Mutating an antibody against a universal stress protein

A glutamate near the end of a helix marks the spot where loops from both chains of an antibody Fv meet its target, a universal stress protein from Salinigranum halophilum. All structures and binding outcomes here are computed predictions, not measurements.

Target sequence: MGDLALVAYDGSPLAQRALEYALRKFPDDDLLVFYVVDPVYAVYEAEFGGPAQAKRWPDDVADVSTRLLEEAKSTAADHAGDVTTASATGKPERKILEAVDEYDADAVVMGSHGRTGVSRLVMGSTAEAVMRHSPVPVTVVR

Starting antibody: VH: EVKLVESEGGLVQPGSSMKFSCTASGFTFNFYGMAWVRQVPGKGLEWVANINPQGTKTDYLDSLKSRFIISRDNAKNILYLQMSSLKSEDTATYYCARDFQINFFDYWGQGTTLTVSS VL: DIVMTQSQKFMSTSVGDRVSVTCKASQNIDYDLAWYQQKPGQSPKALIYSAAFRNSGVPDRFTGSGSGTDFTLTINNVQSEDLAYFCQQRENRRWTFGGGTKLEIK

Predicted complex (target, then binder):
């Protein structure tokens, strides 16, 4: 029975690289692929009377979450350890740290930026906060 | 279809013990935290206890933690609530609930009634 | 512990009306607030999570708003059902519920 690594995954290129890194470096560990829906973004869109897609926001997010997690599971199909997927809603850094505790994760693997990252020279706020507060090792993939 | 089915309730005397079970189906049980929530007839909801997906961490309403034990069997997809030293104030309908990612209780069982009466 | 207060225990309304159910937290809980509907004789049903997001299958006539300490569930086009609504917070893995608000439909 191997250790458990939590892979923070949002479908971005860096998140995909983080998943691929975890598959190579922890070939016998169990993996938890974890996606966070950020409600601050969704609340902002609703308050400004966003377009038709904003009116479908909760359903669209559920569909995207399911698709992203299924893609991640397909990418990990040949992994020796068990691969589980999960999602949460809230502040990404808070939910990732809560998931580490909730799922008894031994490590975190994540990209340096999420879907809205601007530069590889500046670490995204989620990665920085997770690194500062994680009770377990964090690998940030550039 | 997600389904949560609590075991049969009962009438017991103060000081007695009782154990509820909740059988889960339609989802991968060990991916989710689970909870017990109770409700006195005609009154509000009161959280009783939570357990994490692997069963290694439990949380309780402070007034109940010395008398109530939440546990789970992930091989059988069953959630348990062991209740001891029961009091009349424990009379309620007890619901099994799924904790969606430490966020909210997205699925609930039908409820099972405990009556504690002399 | 965080106390959740629903100041109106009963509200009279009619089919087709727009009503607002309020919930106040005793301290800041950001957006960690859920709303539940309960029909007589039934278990609760999850409506809203994270203050504003509708649970799967919930009609868009239910709208959640607010953050911090003051939260509102807005129900448009009220239906003929005799329904109760509860708010819930989960800060620090301590779940507490409001006392509930019951709609009396005329």
């Amino acid at each position: 029975m191997g250790d458990l690594a939590l892979v923070a995954y949002d479908g971005s290129p860096l998140a995909q690289r983080a998943l691929e890194y975890a598959l190579r470096k922890f070939p016998d560990d169990d993996l938890l692929v974890f996606y966070v829906v950020d409600p601050v973004y969704a609340v902002y869109e609703a308050e400004f009377g966003g377009p038709a897609q904003a009116k479908r926001w909760p359903d669209d997010v559920a569909d995207v979450s399911t698709r992203l997690l299924e893609e991640a599971k397909s990418t990990a199909a040949d992994h020796a350890g068990d691969v589980t997927t999960a999602s949460a809603t809230g502040k990404p850094e808070r939910k990732i740290l809560e998931a580490v505790d909730e799922y008894d994760a031994d490590a975190v693997v994540m990209g340096s930026h999420g879907r809205t990252g601007v530069s590889r020279l500046v670490m995204g706020s989620t990665a920085e906060a997770v690194m500062r507060h994680s009770p377990v090792p964090v690998t940030v993939v550039r | 279809e997600v389904k949560l089915v609590e075991s049969e309730g009962g009438l017991v005397q103060p000081g007695s013990s009782m154990k509820f079970s909740c059988t889960a189906s339609g989802f991968t049980f060990n991916f989710y935290g689970m909870a017990w929530v109770r409700q006195v007839p005609g009154k509000g909801l009161e959280w009783v206890a939570n357990i994490n997906p692997q069963g290694t961490k439990t949380d309780y309403l402070d007034s109940l933690k010395s008398r109530f034990i939440i546990s789970r069997d992930n091989a059988k997809n069953i959630l348990y609530l062991q209740m001891s030293s029961l009091k009349s104030e424990d009379t309620a309908t007890y619901y099994c609930a799924r904790d969606f990612q430490i966020n909210f209780f997205d699925y609930w069982g039908q409820g099972t009634t405990l009556t504690v009466s002399s | 512990d965080i106390v959740m207060t629903q100041s109106q225990k009963f509200m009279s309304t009619s089919v087709g009306d727009r009503v607002s159910v309020t919930c106040k937290a005793s301290q800041n809980i950001d957006y960690d607030l859920a709303w539940y509907q309960q029909k007589p004789g039934q278990s609760p049903k999850a409506l809203i999570y994270s203050a504003a997001f509708r649970n799967s299958g919930v009609p868009d006539r239910f709208t959640g708003s607010g953050s911090g300490t003051d939260f509102t569930l807005t129900i448009n086009n009220v239906q003929s059902e005799d329904l109760a609504y509860f708010c819930q917070q989960r800060e620090n893995r301590r779940w507490t519920f409001g006392g509930g608000t019951k709609l009396e439909i005329k």

Residues are numbered sequentially along each chain. Each round mutates the baseline, the best design so far, and is compared with it.

1. What do heavy-chain P53V in CDR-H2 and Q101Y in CDR-H3 do? Prediction: The design ranks higher and becomes the baseline. Val53 keeps proline's packing against target Glu102 and Tyr103 and adds a backbone hydrogen bond to Glu102, plausibly because valine has the amide hydrogen that proline lacks. Tyr101 rests on target Ser87 and Ala88 but gives up glutamine's hydrogen bond. The backbone of heavy-chain Gly33 also gains a bond to target Glu102. Neither mutation can be credited alone.

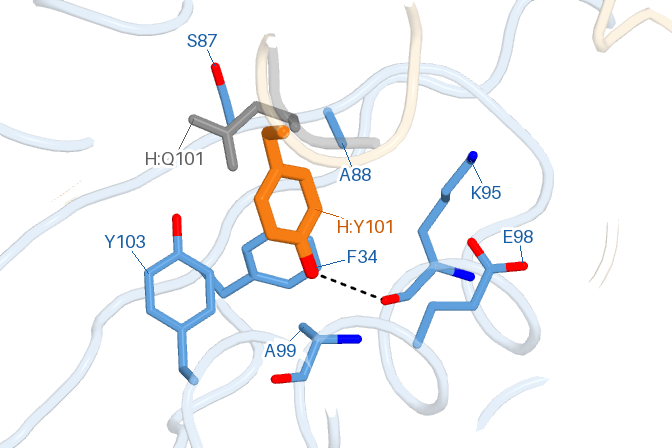
Heavy-chain Q101Y is shown with the old side chain gray, the new one orange, and target residues, including Ser87 and Ala88, blue. These views use one predicted model apiece and draw its polar contacts as dashes; the text follows the consensus of the predictions, so the two can differ.

2. What if heavy-chain Y101L joins light-chain D30R and D32G in CDR-L1? Prediction: This variant ranks far lower and is dropped. In the baseline, light-chain Asp30 forms salt bridges with target Lys91 and Arg94, and Asp32 also pairs with that arginine. Replacing both acids and adding a positive charge may cause repulsion, but the variant has no reliable pose to confirm this.

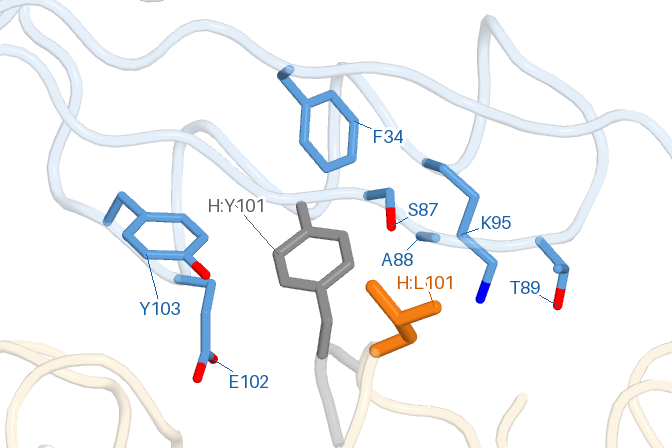
Heavy-chain Y101L is laid onto the baseline pose near target Ser87 and Ala88.

3. How do heavy-chain N52Y and K57R fare in CDR-H2? Prediction: They rank far lower, so the baseline stands. Asn52 hydrogen-bonds to target Asp104 and the Asp101 backbone. In the variant, Tyr52 bonds to target Glu102 instead, and Arg57 takes over the bond to Asp101. The antibody shifts, and heavy-chain Gly33 and Val53 lose their bonds to target Glu102, suggesting that the bulkier pair fits poorly.

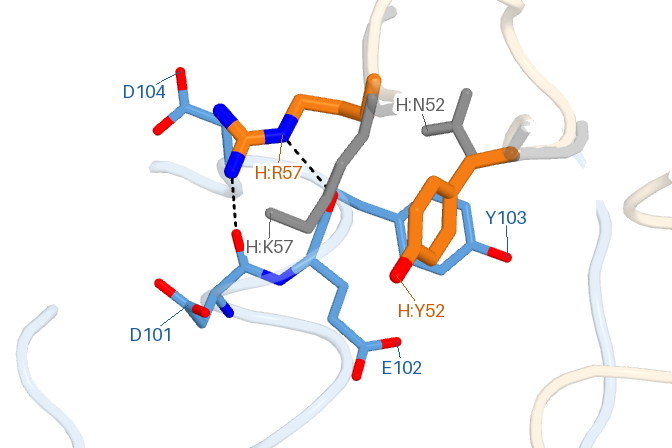
Heavy-chain N52Y and K57R appear beside target Asp101 through Asp104, with the old binder laid onto the new pose.

4. What comes of light-chain D30S and Y31V in CDR-L1? Prediction: The ranking is about level, and neither is kept. Ser30 gives up the salt bridges to target Lys91 and Arg94, while Val31 contacts target Pro39 where tyrosine meets Val40. Either those bridges contribute little or the new packing offsets their loss.

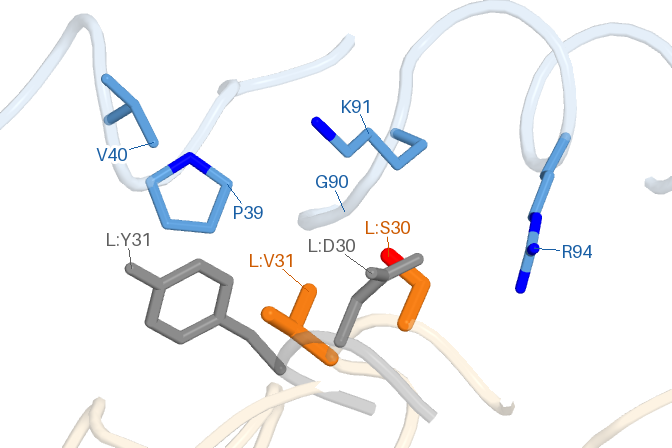
Light-chain D30S and Y31V are shown with target Pro39, Val40, Lys91 and Arg94.

5. Where do heavy-chain V53A and Q54D leave the design? Prediction: It ranks far lower, and the baseline is unchanged. No dependable pose emerges, so explanations are tentative. Alanine offers less surface than valine to target Glu102 and Tyr103, and Asp54 could repel target Asp104, which the neutral glutamine only grazes.

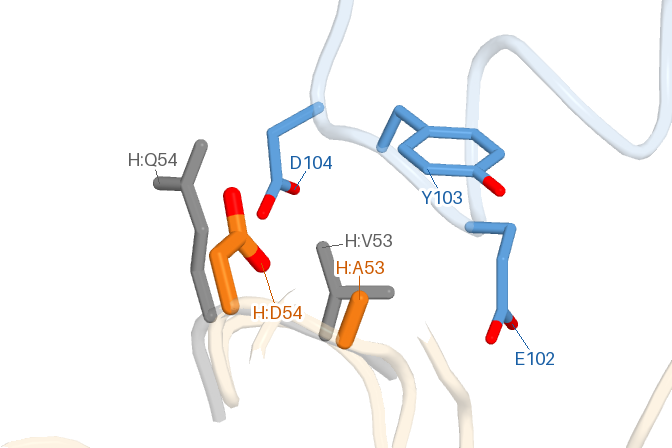
Heavy-chain V53A and Q54D are laid onto the baseline pose beside target Glu102, Tyr103 and Asp104.

6. What happens with heavy-chain F31Y in CDR-H1 and T56W in CDR-H2? Prediction: The pair ranks far lower and is discarded. The antibody moves, taking position 31 from target Thr84 to Leu69. Trp56 lies against target Tyr103 and Asp104 without threonine's hydrogen bond, and heavy-chain Gly33 and Asn52 lose their bonds too. Added aromatic bulk seems a poor substitute for this polar network.

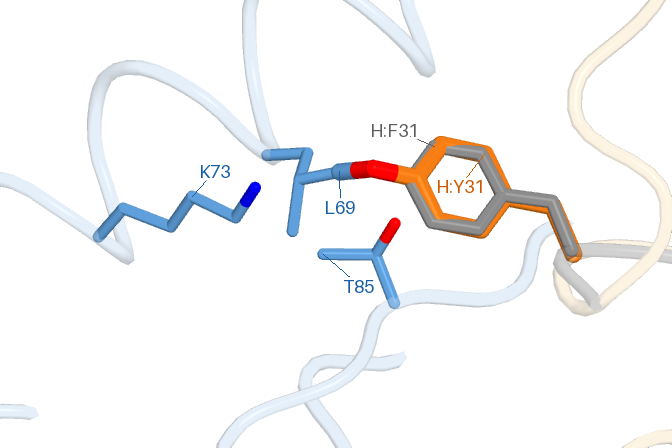
Heavy-chain F31Y appears near target Leu69, Lys73 and Thr85, with the old binder laid onto the new pose.

7. How about heavy-chain F31E with light-chain A52I in CDR-L2? Prediction: This design ranks higher, and both mutations carry forward. Glu31 leaves target Thr84 and only brushes Tyr103. Ile52 reaches target Pro39, where alanine has no steady contact. Heavy-chain Lys57 gains a salt bridge to target Asp104, while light-chain Arg93 loses its bridge to target Glu102. Better hydrophobic coverage may help, though neither mutation is tested separately.

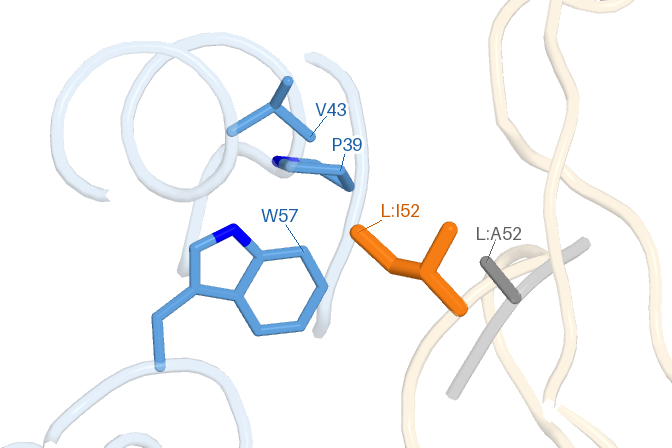
Light-chain A52I is shown with target Pro39, Val43 and Trp57.

8. What follows from heavy-chain N52P, T56G and K57R? Prediction: The result ranks far lower, and none is retained. Pro52 still touches target Glu102 but cannot supply asparagine's hydrogen bonds, and Gly56 loses hold of target Asp104. Arg57 moves the salt bridge from target Asp104 to Asp101. Heavy-chain Gly33 and Val53 also lose their bonds to target Glu102, so these polar contacts may depend on one another.

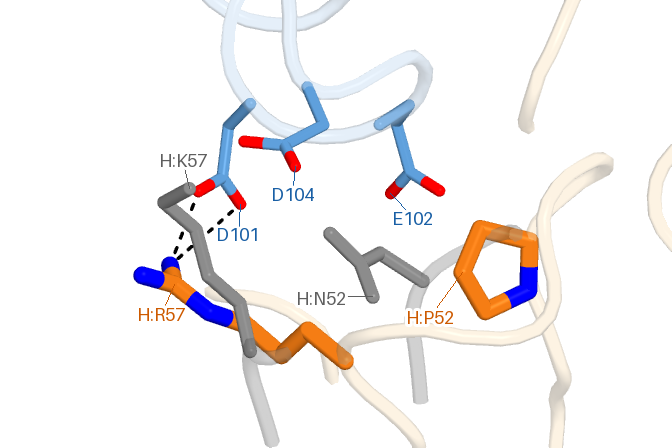
Heavy-chain N52P and K57R are drawn beside target Asp101, Glu102 and Asp104.

9. What is the effect of light-chain F53Y in CDR-L2 and R90T in CDR-L3? Prediction: The variant ranks lower, leaving the baseline in place. Phe53 sits in a hydrophobic patch; tyrosine stays there but loses target Pro39, Ala42 and Trp57, perhaps because its hydroxyl suits the patch poorly. Thr90 forfeits arginine's salt bridge to target Glu98, although it also removes a positive charge near Lys95. Either loss could explain the decline.

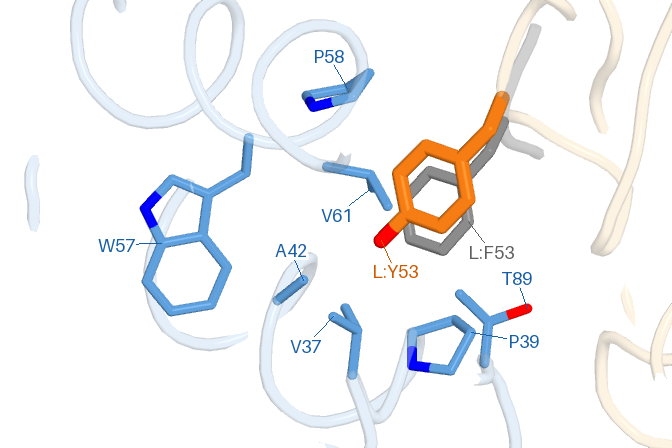
Light-chain F53Y is shown among target Val37, Pro39, Ala42, Trp57, Pro58 and Val61.

10. How does heavy-chain V53I do alongside light-chain F53Q? Prediction: Together they rank far lower and are set aside. The antibody cannot be placed with confidence. Polar glutamine probably matches the patch around target Trp57 less well than phenylalanine, but isoleucine might also crowd the backbone bond to target Glu102.

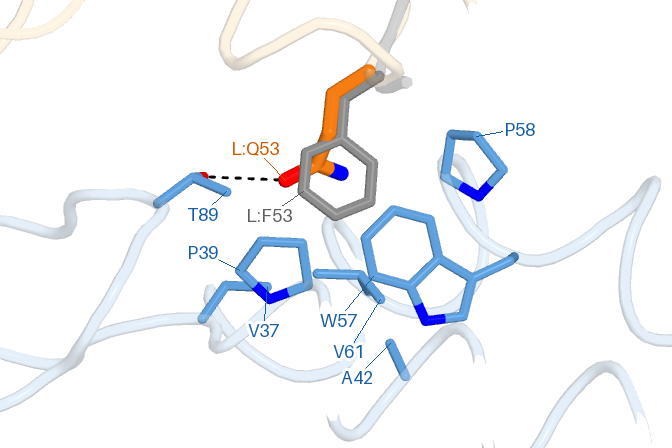
Light-chain F53Q is laid onto the baseline pose near target Val37, Pro39 and Trp57.

11. What do heavy-chain Y101A, I102L and N103S bring to CDR-H3? Prediction: The design ranks higher and takes over as the baseline. Ala101 trades tyrosine's packing on target Ala86 and Ser87 for contact with Ala88 and a backbone-to-backbone hydrogen bond with Thr89. Leu102 stays against the target helix and also reaches Phe34 and Ala88. Ser103, like asparagine, bonds to target Thr89, though no longer to its backbone. The smaller flanking residues may let the loop settle closer to the strand, but the gain belongs to the whole set.

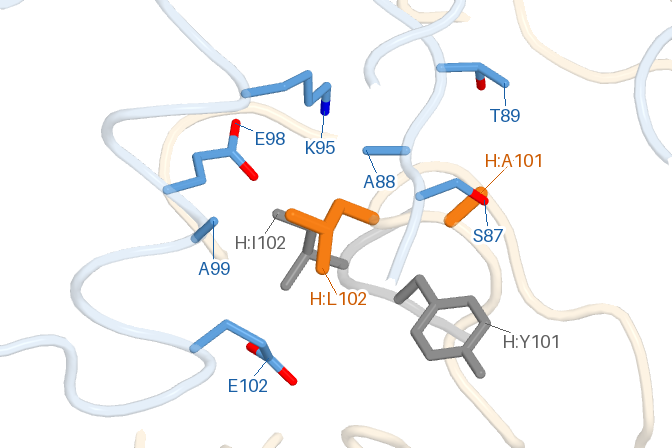
Heavy-chain Y101A and I102L appear with target Ala88, Thr89, Lys95, Glu98 and Glu102.

12. What about heavy-chain I51T in CDR-H2 with light-chain D32I? Prediction: This pair ranks lower and is not kept. Before and after, heavy-chain position 51 only skims target Glu102, and light-chain position 32 makes only glancing contact around target Gly90. Heavy-chain Thr56 loses its packing against target Asp104, but the contacts do not clearly explain the result.

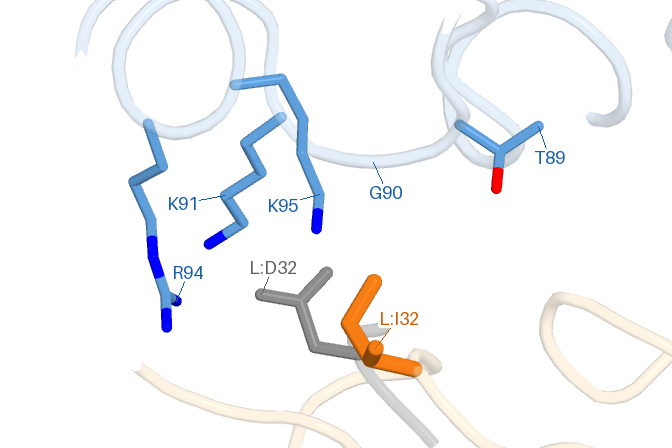
Light-chain D32I is shown near target Gly90, Arg94 and Lys95.

13. How does the design respond to heavy-chain T56R with light-chain S50L and R90Q? Prediction: It ranks far lower, so the baseline holds. In the baseline, Thr56 hydrogen-bonds to target Asp104, Ser50 in CDR-L2 bonds to target Thr89, and Arg90 pairs with target Glu98. Disturbing these polar contacts together is a likely cause, though there is no trustworthy new pose to inspect.

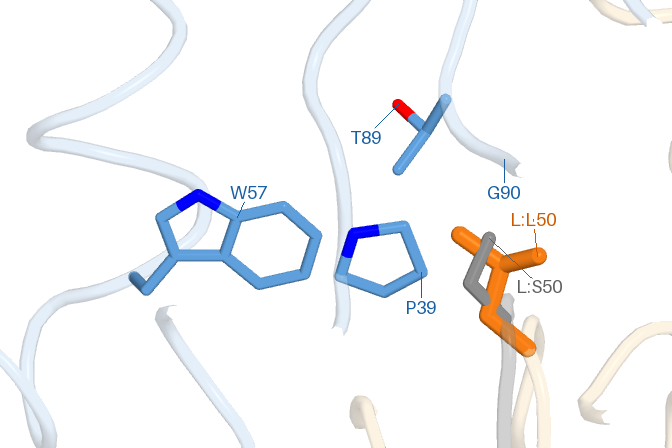
Light-chain S50L is laid onto the baseline pose beside target Pro39, Trp57 and Thr89.

14. What results from heavy-chain A101P and light-chain D32N? Prediction: The variant ranks far lower and is dropped. Pro101 moves from target Ala88 to Ala86 and loses alanine's backbone bond with Thr89, possibly because proline restricts the loop and has no amide hydrogen. Asn32 remains peripheral, like the aspartate. The whole antibody shifts, breaking the bonds from heavy-chain Gly33 and Asn52 to target Glu102 and Asp101.

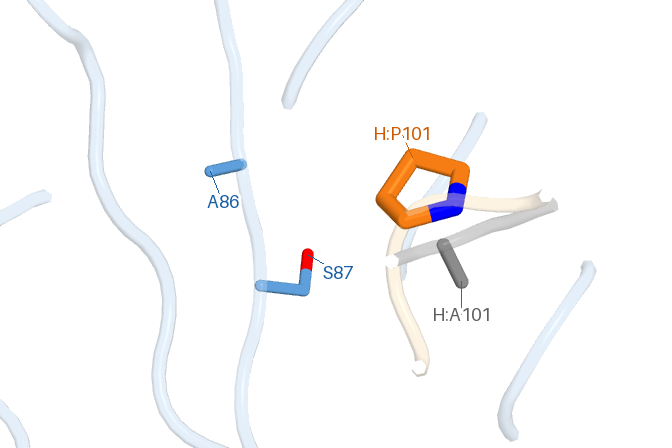
Heavy-chain A101P appears near target Ala86 and Ser87, with the old binder laid onto the new pose.

The best design is the one from round 11, which ranks far higher than the start and has a confidently predicted interface. Relative to the start, it carries heavy-chain F31E, P53V, Q101A, I102L and N103S, plus light-chain A52I.

Final antibody: VH: EVKLVESEGGLVQPGSSMKFSCTASGFTFNEYGMAWVRQVPGKGLEWVANINVQGTKTDYLDSLKSRFIISRDNAKNILYLQMSSLKSEDTATYYCARDFALSFFDYWGQGTTLTVSS VL: DIVMTQSQKFMSTSVGDRVSVTCKASQNIDYDLAWYQQKPGQSPKALIYSAIFRNSGVPDRFTGSGSGTDFTLTINNVQSEDLAYFCQQRENRRWTFGGGTKLEIK

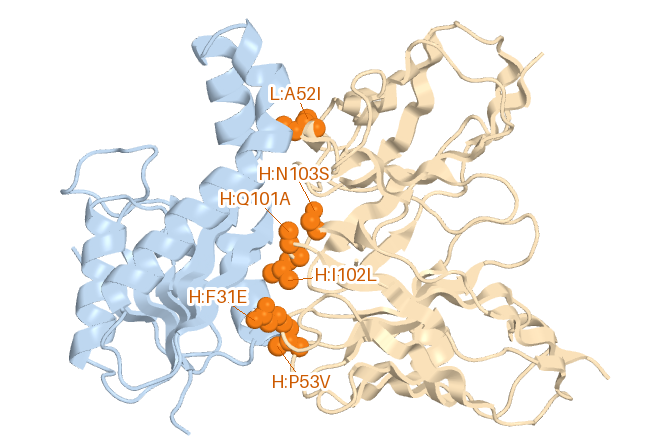
The final complex shows the target in pale blue, the antibody in pale orange, and side chains that differ from the start as orange spheres.

What does this target want from a binder? At the acidic helix end, target Asp101 through Asp104, the predictions favor backbone hydrogen bonds from heavy-chain Gly33 and Val53, compact polar side chains at heavy-chain 52 and 56, and lysine at 57. Along target Ala88 and Thr89, they favor small residues at heavy-chain 101 and 103 flanking a hydrophobic leucine. The patch around target Pro39 and Trp57 suits nonpolar light-chain Ile52 and Phe53, while light-chain Ser50 and Arg90 supply partners for target Thr89 and Glu98.

The predictions disfavor designs with bulky residues at heavy-chain 52 or 56, proline at heavy-chain 52 or 101, more polar residues at light-chain 53, or no positive charge at light-chain 90. Because every round combines mutations, these preferences for individual positions remain inferences.